Substitutions in a nanobody against a Paenibacillus cupin

The target is a cupin domain-containing protein from Paenibacillus, possibly a single domain of it: MSLACLNHLQPAVSGAGLEGTLFIAQDVNLYLSRLEKGQQLDYPQQEERRTHIYVVSGHVEVTCQDGNFQLGPGDAARIHKSCHLKLQATGNEDVSELVLADLS

The starting nanobody, numbered sequentially rather than by an antibody scheme: QVQLVESGGGLVQAGGSLRLSCAASGRTSSIKAMGWFRQAPGKERESVAAISWSDGSTHYADSVKGRFTISRDNSKNTVYLQMNSLKPEDTAVYYCAAISVDDDDDEDLSFYWGQGTQVTVSS

Folding the sequences together gives this model.
């Protein structure tokens, strides 16, 4: 259903200073997010969806119920299990930047 | 595979303008968004502008809003960045980027980078 893929992608926000939304109409929901040092955001992954995360710059820790892992520039993660994701900027950089894709 | 080739960088005085171009080739039917990032010496790469391939919606960093414009040419798989009112702080290597989701590789998001084009803004 192509019309149902025209989602307003809601930026996941935790704390202050987090912005960025890239609006994608079809089979992929994309978020561009900038996290200030120490900030985090929550992404409640829906069932039967997949989440891919790509870190453009900085350092991000991704946490879900099965554990956590660290991503640096150019690293990617694929999360195919339903979970409530937490993304936190963990480096010394003033800002970390990432892309999150929510896929069917 | 997607290949990205940037052009249009150079040396310009503050207050001037440049137009960057990025041509995409290869498996371009899977592209979902394209955009521009920049990296100044000693700093992290940061987003500048992005455009959705499906509906043309755009996004800009706060530092460039009102001065830079991203656009695309559907017939040429090309995106442009018009940079006006340039400041020395805009000096950086500018990288074109593309995000694709390959229908044949039904789980994978791929992020592609060009080789970069230098923009230098002198005061």
């Amino acid at each position: 259903m192509s019309l149902a893929c025209l989602n307003h992608l809601q930026p996941a926000v935790s704390g202050a200073g987090l912005e960025g939304t890239l609006f994608i109409a079809q089979d992929v929901n994309l978020y561009l997010s900038r996290l200030e040092k120490g900030q985090q955001l929550d992404y409640p992954q829906q069932e039967e969806r997949r989440t891919h995360i790509y870190v453009v710059s900085g350092h991000v820790e991704v946490t879900c119920q099965d554990g956590n892992f660290q991503l640096g520039p150019g690293d990617a993660a694929r999360i195919h299990k339903s979970c409530h994701l937490k993304l936190q900027a963990t480096g010394n950089e003033d800002v970390s930047e990432l892309v999150l894709a929510d896929l069917s | 595979q997607v290949q990205l080739v940037e052009s249009g960088g150079g040396l310009v005085q503050a207050g001037g303008s440049l137009r960057l171009s990025c041509a995409a080739s290869g498996r371009t039917s899977s592209i979902k968004a394209m955009g521009w990032f920049r990296q100044a010496p000693g700093k992290e790469r940061e987003s500048v502008a992005a455009i959705s391939w499906s509906d043309g919606s755009t996004h800009y960093a706060d530092s460039v809003k009102g001065r830079f414009t991203i656009s695309r040419d559907n017939s040429k798989n090309t995106v442009y960045l018009q940079m006006n009112s340039l400041k020395p702080e805009d000096t950086a290597v500018y990288y074109c980027a593309a995000i694709s989701v390959d229908d044949d590789d039904d789980e994978d998001l791929s992020f592609y980078w060009g080789q970069g084009t230098q923009v230098t803004v002198s005061s």

All structures and changes in binding described here come from computation, not experiment.

What does p.Val101Pro + p.Asp108Ala do to the binder's CDR3? Prediction: it is expected to hurt, so the starting design remains the reference. Val101 lay against target Val28 and Leu103, and Asp108 formed a salt bridge with target Arg78. Alanine cannot form that bridge and proline restricts the backbone, but the candidate cannot be placed reliably, leaving the cause open.

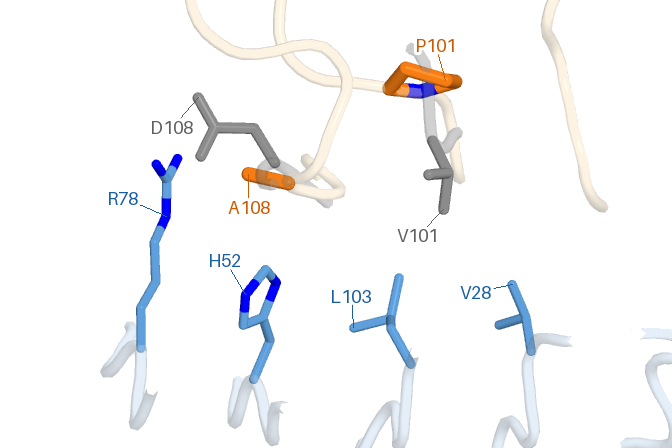
The p.Val101Pro + p.Asp108Ala sites with target Val28, His52, Arg78 and Leu103, old side chains in gray, new in orange and target residues in blue. Only one of the repeated predictions is pictured each time, with dashes for its possible hydrogen bonds; only those that persist from model to model count as bonds in the text.

How does p.Leu109Arg, also in CDR3, fare? Prediction: it is less likely to bind, by the model. Leu109 rested against target His52 and Ala101, its backbone hydrogen-bonded to His52. Arginine keeps no lasting contact, and the binder moves, losing backbone bonds to target Arg50 and Ser57. A charge probably suits this largely nonpolar spot poorly.

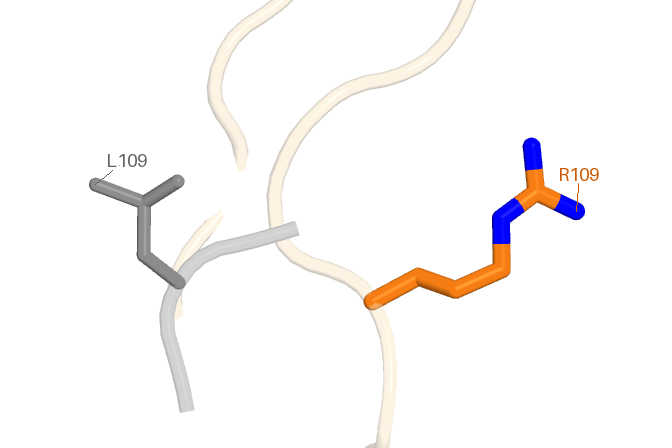
The p.Leu109Arg site, with the old binder overlaid on the new pose.

What about p.Ile99Leu in CDR3? Prediction: this candidate is a poorer predicted binder. Isoleucine touched target Leu30 and Val99, whereas leucine reaches only Leu30 as the binder repositions. The two are the same size, so shape seems to matter.

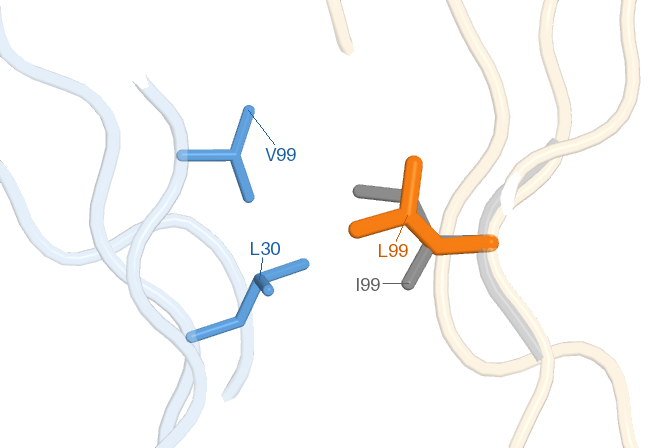
The p.Ile99Leu site with target Leu30 and Val99, the old binder overlaid on the new pose.

What follows from p.Ser52Lys + p.Leu109Phe? Prediction: computed binding is about unchanged, and the reference stays. In CDR2, Ser52 grazed target Ile24, while lysine leans on Val13. Phe109 adds contact with target Tyr54 and Val99, but its backbone bond to His52 disappears, as does binder Asp106's to target Arg50. Gains and losses may cancel.

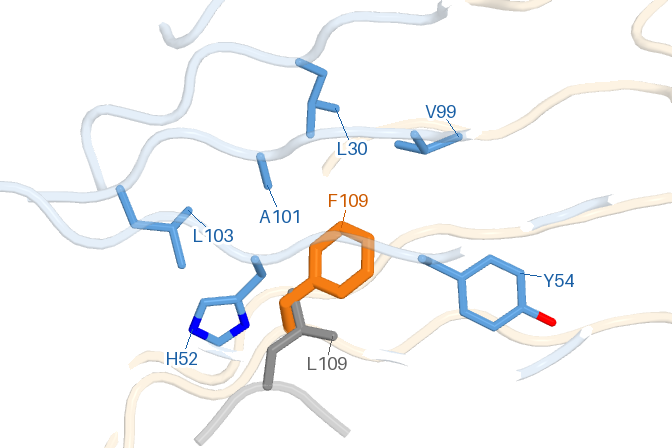
The p.Leu109Phe site with target His52, Tyr54, Val99 and Ala101.

How does p.Ser52Asp + p.Val101Ile compare? Prediction: it is far less likely to bind, by the model. The pair puts a negative charge in CDR2 and enlarges the side chain that met target Val28 and Leu103. No dependable binding arrangement emerges, so contacts cannot explain the drop.

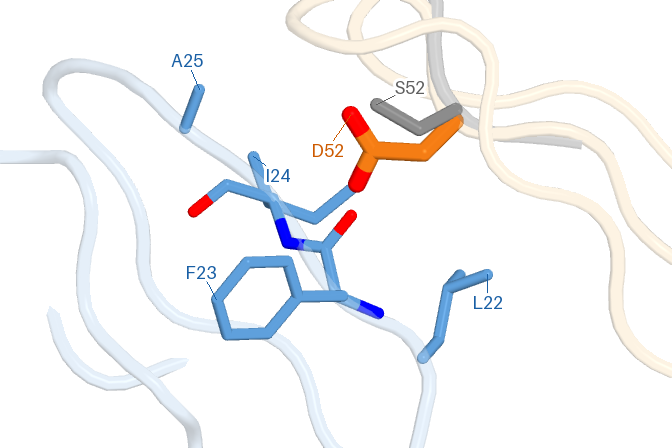
The p.Ser52Asp site on the earlier design's pose, with target Leu22, Phe23, Ile24 and Ala25.

What happens with p.Ser57Gly + p.Leu109Ile? Prediction: the pair is computed to be unfavorable. Binder Ser57, in CDR2, had no persistent contact, whereas Leu109 sat against target His52 and Ala101. Glycine adds flexibility and isoleucine branches nearer the backbone, but the modelled complex is too uncertain to implicate either.

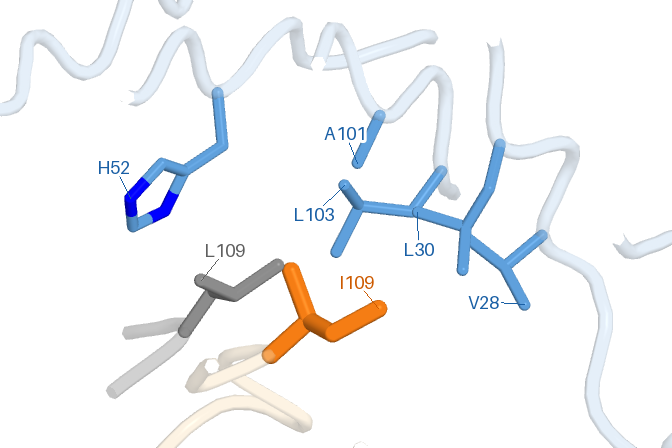
The p.Leu109Ile site with target Leu30, His52 and Ala101.

What is the effect of p.Ile99Ala? Prediction: it is expected to help, and becomes the reference. Alanine loses contact with target Val99 and only brushes Leu30, yet the binder resettles and its Asp108 gains a salt bridge to target Arg50. Since leucine did worse here, a small side chain may let CDR3 seat itself better.

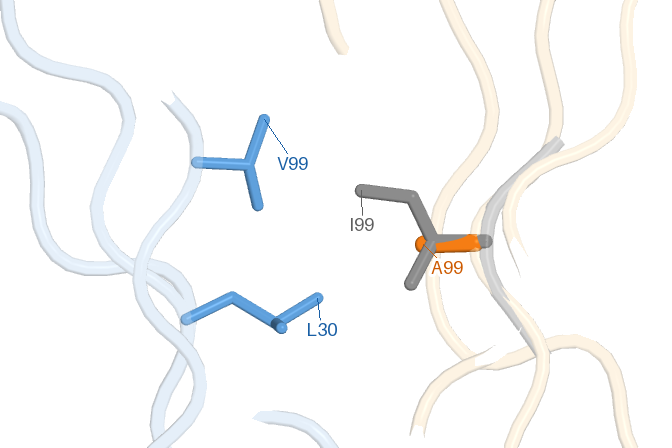
The p.Ile99Ala site with target Leu30 and Val99.

What does p.Ser54Arg do in CDR2? Prediction: there is little change in expected binding, so it is not kept. Serine had no regular partner in the reference. Arginine reaches target Gln26, but the binder shifts and its Asp108 loses the bridge to target Arg50, perhaps offsetting the gain.

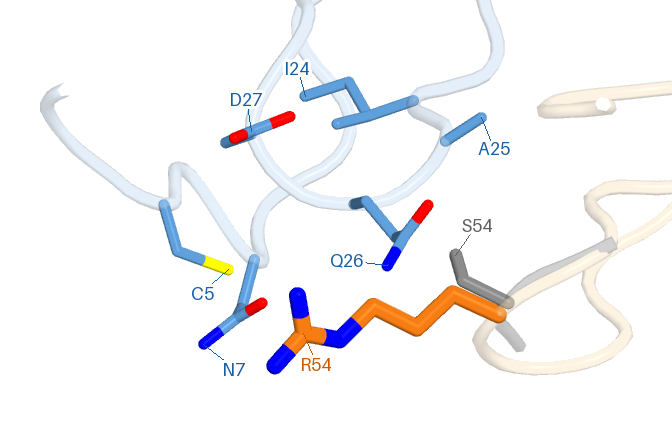
The p.Ser54Arg site with target Ile24, Ala25, Gln26 and Asp27.

How does the CDR3 charge reversal p.Glu107Arg fare? Prediction: the candidate is a better predicted binder and the new reference. Target Arg50 loses its salt bridges to binder Glu107 and Asp108 and now faces a like charge. However, Arg107 forms hydrogen bonds with target Ser104, including its backbone, which seem to outweigh those costs.

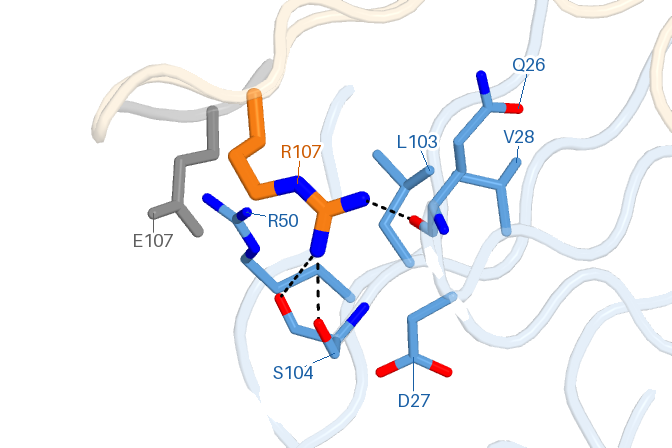
The p.Glu107Arg site with target Arg50, Leu103 and Ser104.

What about p.Val101Ile + p.Phe111Leu, both in CDR3? Prediction: the pair is computed to be favorable and is carried forward. Ile101 keeps valine's contacts with target Val28 and Leu103. Leu111 retains target Tyr54 but gives up Val56 and Val99, and binder Leu109 now reaches Val99. Arg107 loses some of its hydrogen bonding to target Ser104. Better nonpolar fit is plausible, though neither substitution can be credited alone.

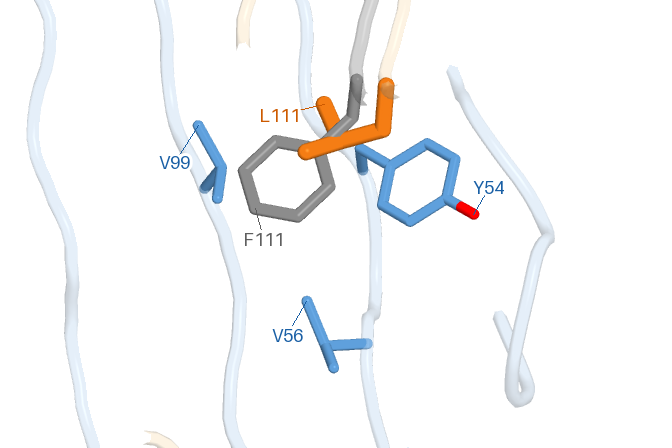
The p.Phe111Leu site with target Tyr54, Val56 and Val99.

What comes of p.Ser52Arg + p.Asp108Gln? Prediction: modelled binding stays roughly level, and the reference stands. Unlike serine, Arg52 touches target Val13 and hydrogen-bonds to the Ser14 backbone. Neutral Gln108 loses the salt bridge to target Arg78 and only skims it and His52. CDR2 may gain what CDR3 gives up.

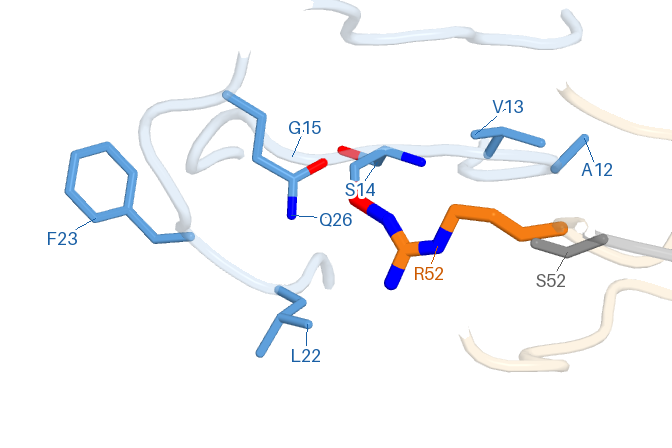
The p.Ser52Arg site with target Ala12, Val13 and Ser14.

How does p.Ser57Asp + p.Leu109Ile perform? Prediction: it is expected to hurt greatly. Asp57 brings a charge into faint contact with nonpolar target Leu22. Ile109 keeps target His52 and Ala101 but loses Val99, and the binder moves. Either change could be responsible.

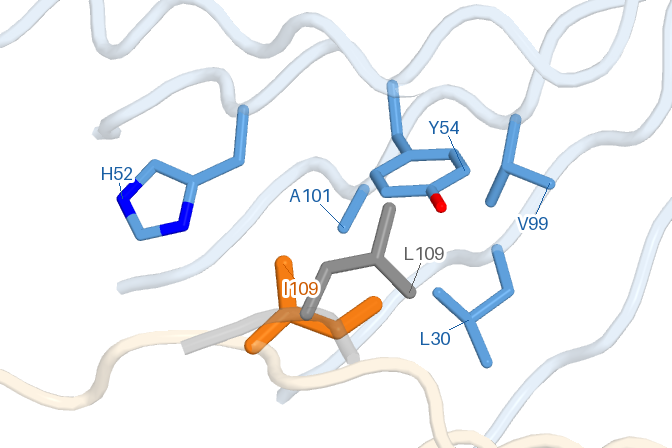
The p.Leu109Ile site with target His52, Val99 and Ala101.

What does p.Ser54Asn + p.Asp108Pro bring? Prediction: this is a much poorer predicted binder. Ser54 had no stable contact, while Asp108 lay against target His52 and paired with Arg78. Proline removes that charge and constrains the loop, a plausible cost, but without a trustworthy placement the explanation remains a guess.

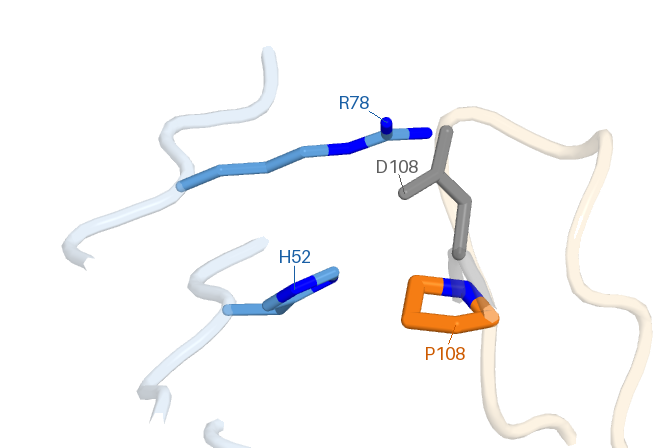
The p.Asp108Pro site with target His52 and Arg78.

What happens with p.Ser52Trp + p.Leu111Val? Prediction: the candidate is more likely to bind, by the model, and becomes the reference. Where serine had no firm contact, tryptophan's broad ring covers target Ala12, Leu30 and Leu32 and hydrogen-bonds to the Leu30 backbone. Val111 still meets target Tyr54 as the binder adjusts. Covering that nonpolar patch may explain the gain, though the substitutions are not tested separately.

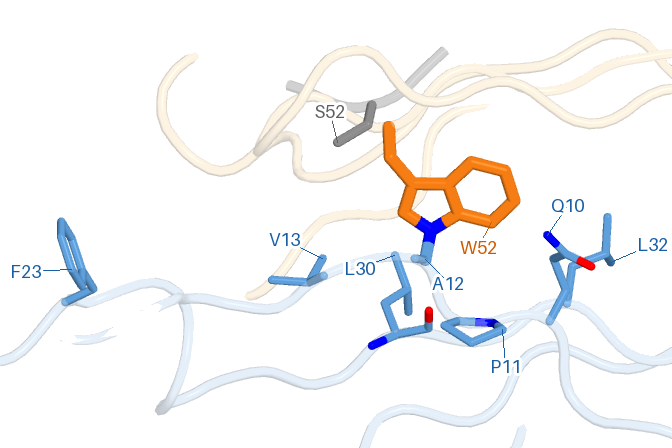
The p.Ser52Trp site with target Ala12, Leu30 and Leu32.

How does p.Leu109Phe fare alone? Prediction: it is computed to be unfavorable. The ring adds contact with target Leu30, but the backbone bond to His52 disappears again, and binder Asp108 no longer nestles against target His52 and Arg78. The extra bulk appears to displace the loop.

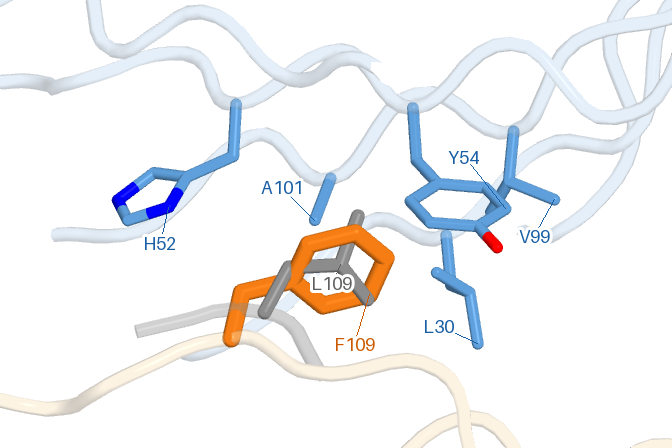
The p.Leu109Phe site with target Leu30, His52, Val99 and Ala101.

What is the effect of p.Ile101Thr + p.Leu109Ile? Prediction: binding is far less likely, by the model. Smaller, polar Thr101 loses target Leu103 and scarcely reaches Val28. Ile109 trades target Val99 for Leu30, and the shift brings binder Asp106 near the like-charged target Asp27. Poorer nonpolar contact and repulsion may both contribute.

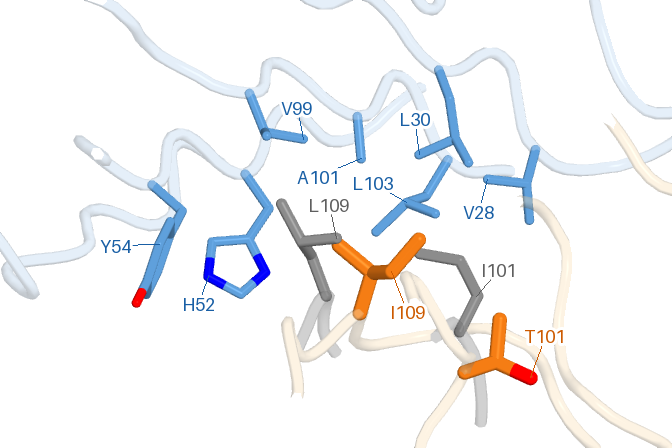
The p.Ile101Thr + p.Leu109Ile sites with target Val28, Leu30, Val99 and Leu103.

The best design overall carries p.Ser52Trp + p.Ile99Ala + p.Val101Ile + p.Glu107Arg + p.Phe111Val. It is a far better predicted binder than the start, with a confidently modelled interface: QVQLVESGGGLVQAGGSLRLSCAASGRTSSIKAMGWFRQAPGKERESVAAIWWSDGSTHYADSVKGRFTISRDNSKNTVYLQMNSLKPEDTAVYYCAAASIDDDDDRDLSVYWGQGTQVTVSS

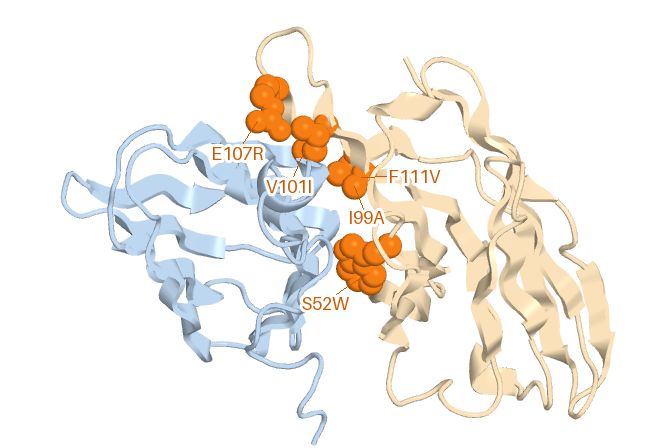
The final complex, with the target in pale blue, the binder in pale orange and side chains differing from the start as orange spheres.

For this target, the predictions favor nonpolar coverage of its strands, edged by polar bonds. On the binder, they favor small alanine at 99, and leucine at 109 against target His52, Val99 and Ala101. Trp52 over target Leu30 and Leu32, Ile101 against Val28 and Leu103, and a modest aliphatic residue at 111 beside Tyr54 are also favored, though each arrived in a pair.

The favored polar links join binder Arg107 to target Ser104, Asp108 to Arg78, and the Asp106 backbone to Arg50. The unchanged framework also carries the interface: Phe37 and Trp113 meet target Val56, Trp113 hydrogen-bonds to Tyr54, Glu46 pairs with Arg34, and Ser47 bonds to Arg34 and Glu97.

The predictions argue against leucine at binder position 99 and arginine or phenylalanine at 109. On the weaker evidence of paired substitutions, they also disfavor isoleucine at 109, proline at 101 or 108, threonine at 101, and aspartate at 52 or 57.